Target, a bacterial protein containing a cold-shock domain: MELKVEARNLDMRKGWLEKIEEEKAKLVRHYANFVLHLRVTIEATPGYKEGGYEVRLVASVPNDTVVVKRWGEKVRPILVEAFDVLGLRLKEIVRKKQNHKNVKVSEAIVAGNVSGTIKKLFPEDAYGFITTPDDDEVFFHENVLRDVSMHQLSEGDAVMLAITSGDKGPQASWVRMAKA

Starting design, a 74-residue minibinder: SEILERLLRDLTEEQRRSVYRIMRRAAKMPERERQMVINFFADYYADELEEQGFDYSESEVREGLLEILAEVNQ

Here is the predicted structure of the unmutated complex.
């Protein structure tokens, strides 16, 4: 895969390049040589009084080109979202080309609406661990809590959660109290 | 190291206190839990530093956190 990265109306940041390289590595791992070229453009687009950014992905595949555009206030979240959308679009293209065989698409392992139990809490540092049937330890930070605050939790509490598993281990993307 | 010195300079006093407390607690954890804490907070502080106008990668922040962990483990 050939990668081109450019920034327009701003200087490129090391954090953005690192994230782009990580996402490229995921695409190569899951699609091998299917994506021929990838262009990533980050542009400052002053559309609000706070300013804004646009991320544009252009991926060349056999007999097709995929264009993804995302806009937002912070570049790193936009990059993540844009690559997630690209992955969904590539998955659809591959499925249409292979009626009877699936190319193994990386489904970033996302398990939503899972039952769990609070295992450990570190309220001063705003994080904890949840045990689920499939994972002994799922990390969570208070920023993913819904309808409950950290100090309202206790070890042993029943919760519901979504899990994102990847090369950095399982993390919760949201957590709420299980309905009593 | 140069990365740690820069990181400590660029973090606020409150952030420095939190990072040291987090790493001291992580030093007492099993390896798997410690790695999950480091992984999350490397990303978390990279995002905060970017919002403060600094140019850090998650890997640079992680390197700094690992040096702090080694320091508090003595």
């Amino acid at each position: 895969m050939e990668l081109k990265v450019e920034a327009r109306n701003l200087d490129m940041r090391k954090g953005w390049l690192e994230k782009i390289e990580e996402e490229k590595a995921k695409l190569v791992r899951h699609y091998a040589n299917f994506v021929l070229h990838l262009r990533v453009t980050i542009e400052a687009t002053p559309g609000y009084k706070e300013g804004g950014y646009e991320v544009r992905l252009v991926a060349s595949v056999p007999n097709d080109t995929v264009v993804v555009k995302r806009w937002g206030e912070k570049v790193r979240p936009i990059l993540v979202e844009a690559f997630d959308v690209l992955g969904l679009r590539l998955k659809e293209i591959v499925r249409k080309k292979q009626n009877h065989k699936n190319v193994k698409v990386s489904e970033a392992i996302v398990a939503g609406n899972v039952s769990g139990t609070i295992k450990k809490l570190f309220p001063e540092d705003a994080y904890g661990f949840i045990t689920t049937p499939d994972d002994d330890e799922v990390f969570f930070h208070e920023n993913v809590l819904r309808d409950v605050s950290m100090h309202q939790l206790s070890e042993g509490d029943a919760v519901m959660l979504a899990i994102t598993s990847g090369d950095k281990g399982p993390q919760a993307s949201w957590v709420r109290m299980a309905k009593a | 190291s140069e990365i740690l010195e820069r990181l400590l300079r660029d973090l606020t006093e409150e952030q420095r206190r939190s990072v040291y407390r987090i790493m001291r607690r992580a030093a007492k954890m099993p390896e798997r839990e410690r790695q999950m804490v480091i992984n999350f907070f490397a990303d978390y502080y990279a995002d905060e530093l970017e919002e403060q106008g600094f140019d850090y990668s998650e890997s640079e922040v992680r390197e700094g956190l690992l040096e702090i962990l080694a320091e508090v483990n003595q």

The site centered on target strands bearing the aromatic residues Phe122, Tyr127, Phe129, Phe139 and His141, bordered by charged residues including Lys120, Glu124, Asp125 and Glu137. The binder met it with helices 2 and 3 and the loop between them, while its later residues reached toward the target's N-terminal region. All structures and binding effects were predicted by computer, not measured.

The first mutant changed alanine 46 to valine in binder helix 3, and predicted affinity was essentially unchanged. Alanine had only grazed target Arg76, whereas the larger valine packed against it. The added contact brought no evident benefit, and the starting design remained the incumbent.

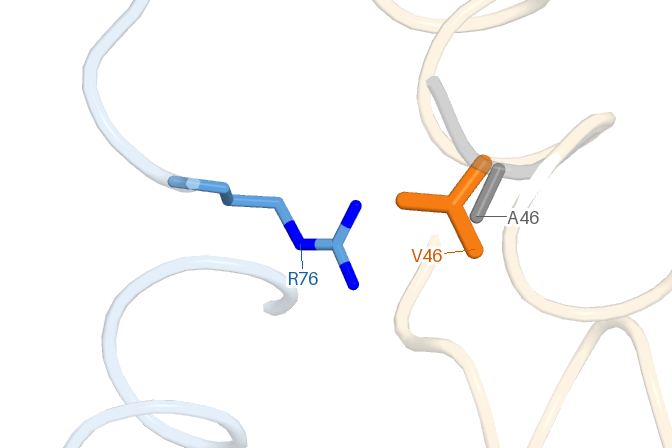
Alanine 46 to valine near Arg76, with the old side chain gray, the new one orange and the target blue. In every panel, a dashed line is a polar contact in that particular model; a bond that most other predictions lack is treated as absent in the text.

Changing arginine 25 to asparagine, in helix 2, raised predicted affinity. Arginine had packed on target Phe122 and formed salt bridges with Glu124 and Asp125; asparagine kept only the packing. The bridges may have been dispensable because binder Arg21 already paired with the same acids, although the contacts did not explain the gain. This mutant became the incumbent.

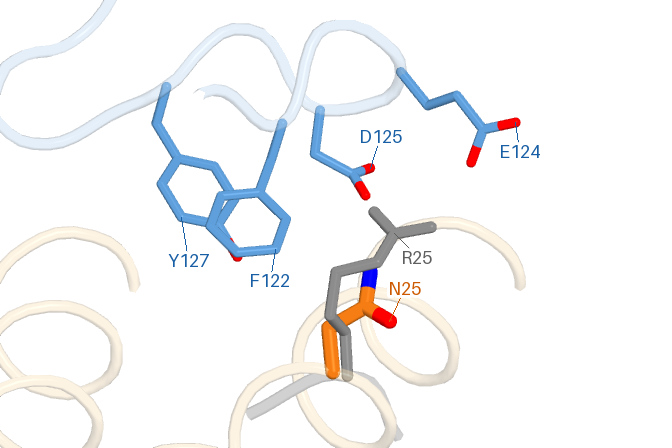
Arginine 25 to asparagine, with target Phe122, Glu124, Asp125 and Tyr127.

Glutamate 33 to glutamine, in helix 3, was neutral in the calculation and was not kept. Glutamate had formed salt bridges with target Lys119 and Lys120 but lay near the like-charged Glu137. Glutamine gave up the bridges, hydrogen-bonded to Glu137 and still packed on Phe129. Lost attraction and relieved repulsion may have roughly cancelled.

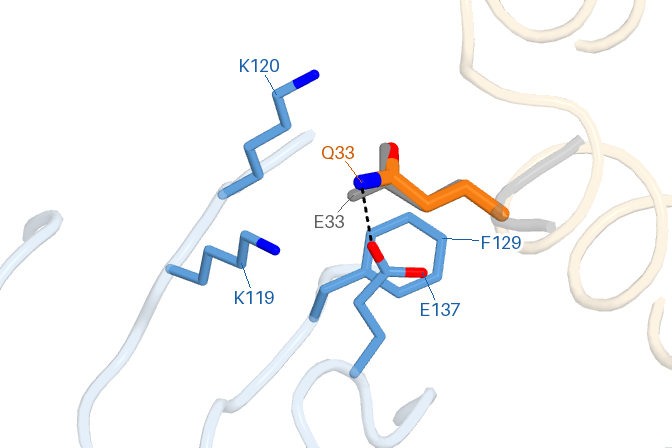
Glutamate 33 to glutamine, with target Lys119, Lys120, Phe129 and Glu137.

The mutant carrying methionine 29 to aspartate was expected to be a much weaker binder. From the loop between helices 2 and 3, methionine had packed on target Phe122, Tyr127 and Phe129. Aspartate exchanged all of this for a salt bridge with Lys120. A short, charged side chain was probably a poor cover for these aromatic rings.

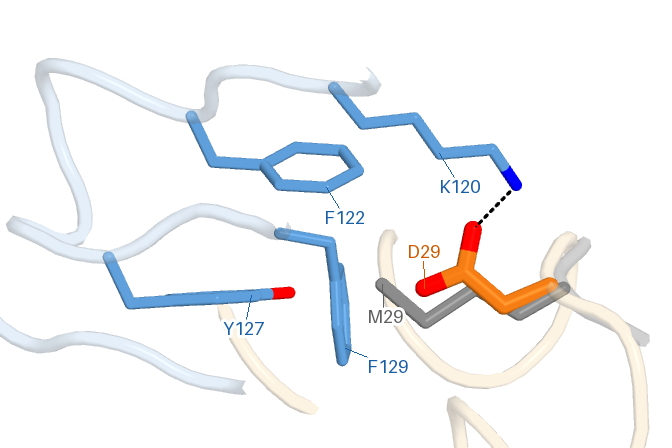
Methionine 29 to aspartate, with target Lys120, Phe122, Tyr127 and Phe129.

With arginine 21 changed to tryptophan in helix 2, predicted affinity fell sharply. Arginine had lain against target Glu124 and Asp125 and formed salt bridges with both, which a neutral indole cannot do. The mutant could not be placed reliably on the target, so its contacts were unknown.

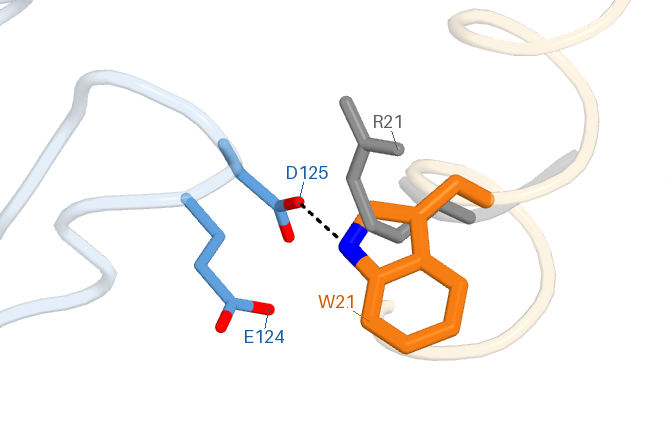
Arginine 21 to tryptophan, with target Glu124 and Asp125.

Methionine 36 to phenylalanine, in helix 3, was strongly disfavored by the calculation. Methionine had fitted against target Phe129, Glu137, Phe139 and Pro170. The ring lost Glu137 and extended to Lys168 and Gly169, while binder Asn39 lost its hydrogen bond to the Lys168 backbone. A rigid ring may have crowded a space that flexible methionine could follow.

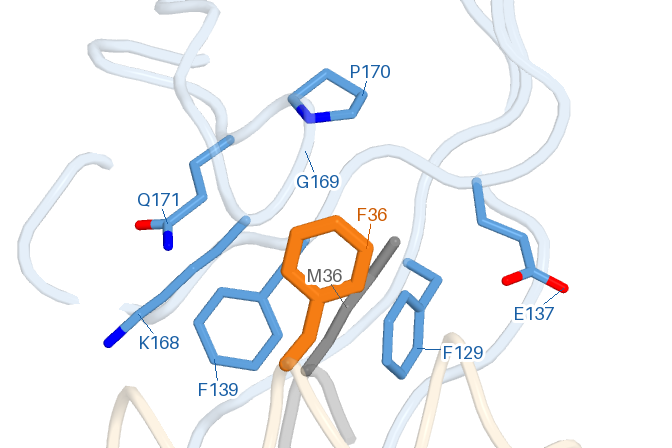
Methionine 36 to phenylalanine, with target Phe129, Glu137, Phe139 and the stretch from Lys168 to Gln171.

For arginine 21 to leucine, the predicted effect was negative. Leucine still packed on target Glu124 and Asp125 but could not form the salt bridges. Binder Asn25 gained a hydrogen bond to Asp125 and lost its contact with Phe122. Together with the tryptophan result, this suggested that the acidic loop needed positive charge at position 21.

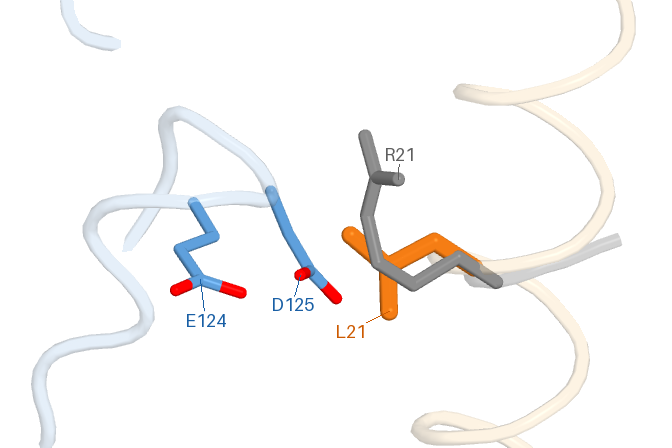
Arginine 21 to leucine, with target Glu124 and Asp125.

Tyrosine 44 to phenylalanine, in helix 3, was favored by the calculation and gave the new incumbent, which retained Asn25. Both rings made only slight contact with target His141, so the contacts offered no explanation. Removing the hydroxyl may have spared a polar group from partial burial.

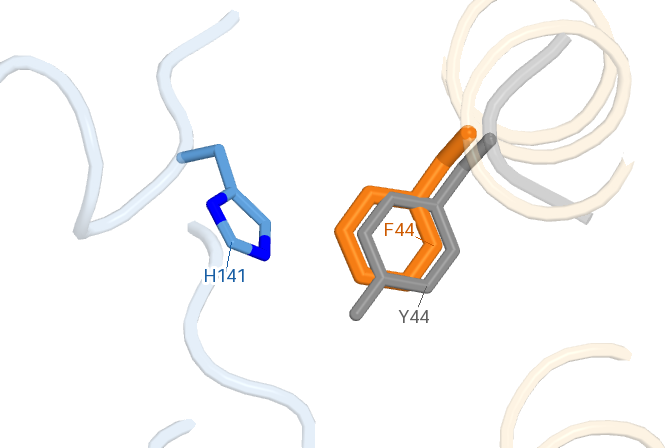
Tyrosine 44 to phenylalanine, with target His141.

Predicted affinity fell when glutamate 33 to glutamine was combined with methionine 36 to glutamine. Gln33 again traded the salt bridges with the target lysines for a hydrogen bond to Glu137. Gln36 hydrogen-bonded to the backbone of Glu137 and Pro170 and kept Phe139, but no longer packed on Phe129. The earlier neutral result at position 33 cast suspicion on position 36.

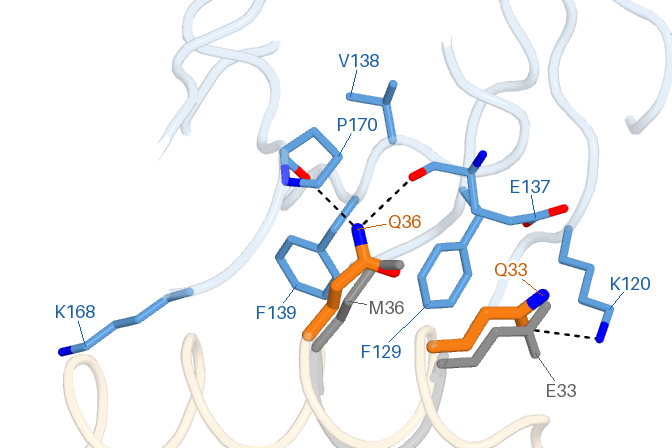
Glutamate 33 and methionine 36, both to glutamine, with target residues including Lys120, Phe129, Glu137, Phe139 and Pro170.

Methionine 36 to glutamine alone was also expected to give a weaker binder. Glutamine packed on target Phe129 and Phe139 and made the same backbone hydrogen bonds, while binder Glu33 stopped packing on Lys120. The new bonds apparently did not repay the cost of placing an amide against aromatic rings. With the phenylalanine result, this pointed to a need for both nonpolar character and flexibility.

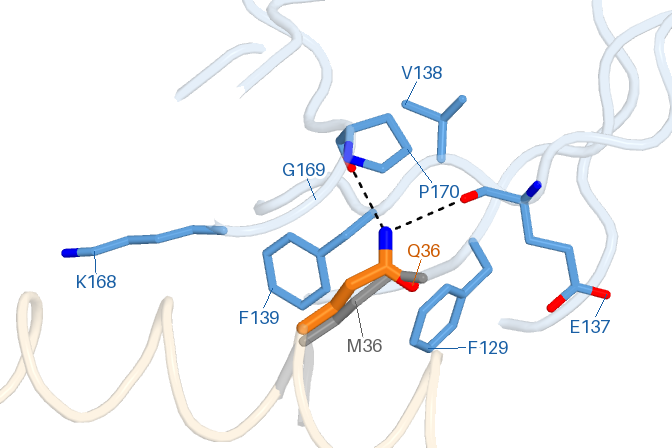
Methionine 36 to glutamine, with target residues including Phe129, Glu137, Phe139 and Pro170.

Arginine 21 to tyrosine together with valine 37 to glutamine had a large negative predicted effect. No dependable binding geometry emerged. Arginine had bridged to target Glu124 and Asp125, and valine, in helix 3, had packed on Tyr127, Phe129 and Phe139. Losing either interaction could have contributed, and the two changes were not tested separately.

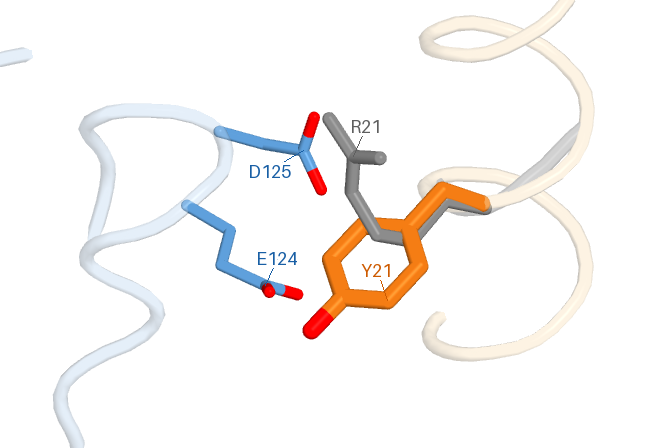
Arginine 21 to tyrosine near target Glu124 and Asp125, with the mutant laid onto the earlier design's pose.

The calculation disfavored phenylalanine 40 to tryptophan, in helix 3. Both side chains packed on target Phe139 and His141, so the contacts did not account for the difference. The larger indole gained no new partner and may have fitted less comfortably.

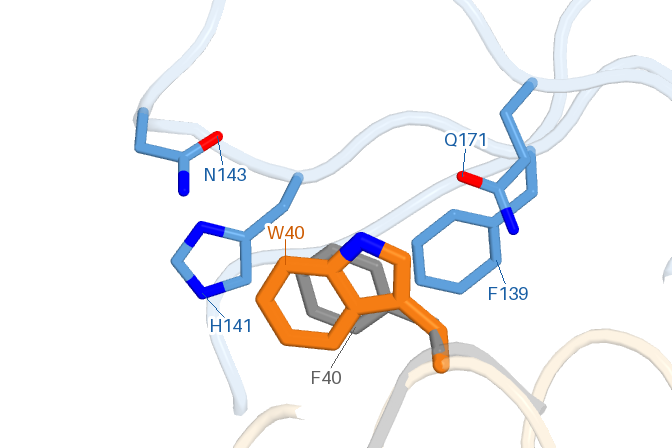
Phenylalanine 40 to tryptophan, with target Phe139, His141, Asn143 and Gln171.

A mutant with aspartate 47 to asparagine, in helix 3, and serine 57 to arginine, in the following loop, was expected to be a stronger binder. Aspartate had formed a salt bridge with target Arg76, whereas asparagine had no consistent partner. Serine had contacted Lys14 and hydrogen-bonded to Glu18; arginine instead brushed Asp84 and Leu88 in a target helix. These sparse contacts did not explain the gain, and neither change could be credited alone. Both joined the incumbent.

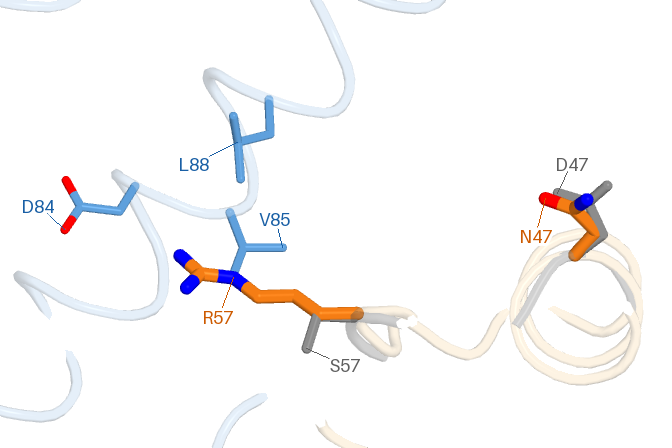
Serine 57 to arginine and aspartate 47 to asparagine, with target Asp84, Val85 and Leu88 and the old binder laid onto the new pose.

Valine 37 to threonine left predicted affinity about level and was not adopted. The similarly shaped but more polar threonine only skimmed target Tyr127, Phe129 and Phe139, where valine had packed. The binder shifted: its Met29 lost Tyr127, its Ile22 gained that contact, and its Ser18 hydrogen-bonded to Asp125. These new contacts may have offset the looser packing.

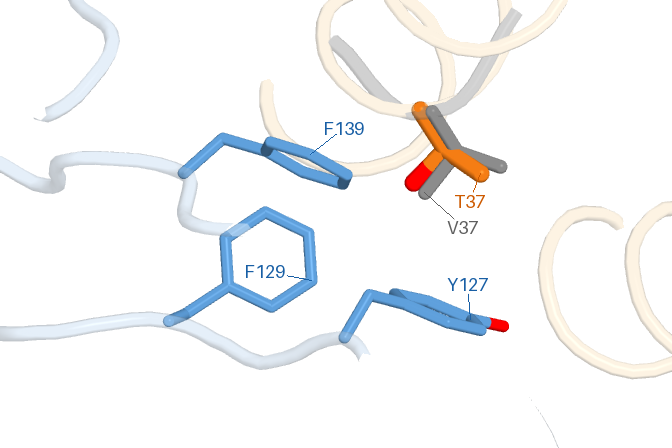
Valine 37 to threonine, with target Tyr127, Phe129 and Phe139.

Glycine 53 to leucine, in the loop after helix 3, lowered predicted affinity. Glycine had made no lasting contact with the target, and leucine came only marginally within reach of Arg13. The cause may have lain within the binder, since glycine permits backbone angles that leucine resists.

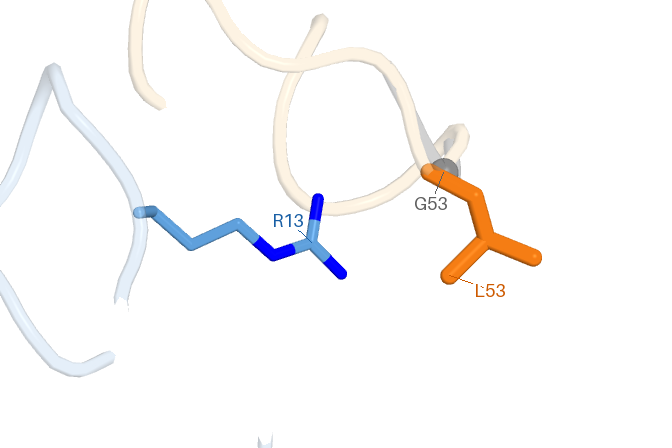
Glycine 53 to leucine near target Arg13, with the old binder laid onto the new pose.

The best design carried arginine 25 to asparagine, tyrosine 44 to phenylalanine, aspartate 47 to asparagine and serine 57 to arginine. It was expected to be a much stronger binder than the starting design. Its confidently modelled interface ran from binder Arg21 to Phe44, which now packed on target His141, and the initial contacts with the target's N-terminal region were gone.

Final design: SEILERLLRDLTEEQRRSVYRIMRNAAKMPERERQMVINFFADFYANELEEQGFDYRESEVREGLLEILAEVNQ

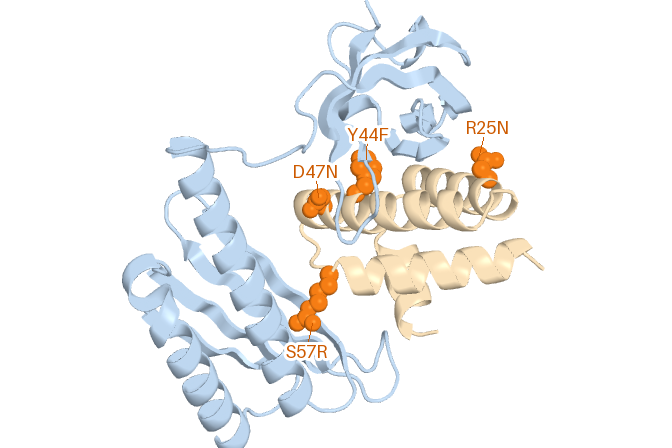
The final complex, with the target pale blue, the binder pale orange and side chains that differ from the start as orange spheres.

Overall, the predictions favored nonpolar cover for the target's aromatic strands. On the binder, this meant methionine at 29 against Phe122, Tyr127 and Phe129, flexible methionine at 36 against Phe129 and Phe139, a small branched residue at 37, and phenylalanine at 40 and 44 near His141. Binder Ile22, Asn39 and Phe41 also contributed contacts but were not varied. At the rim, the predictions favored arginine at 21 against target Glu124 and Asp125, preferred asparagine to arginine at 25, and accepted glutamate or glutamine at 33. Farther out, they favored the pair Asn47 and Arg57, and glycine at 53. They disfavored neutral replacements at 21, aspartate at 29, glutamine at 36, and bulkier side chains at 36 and 40.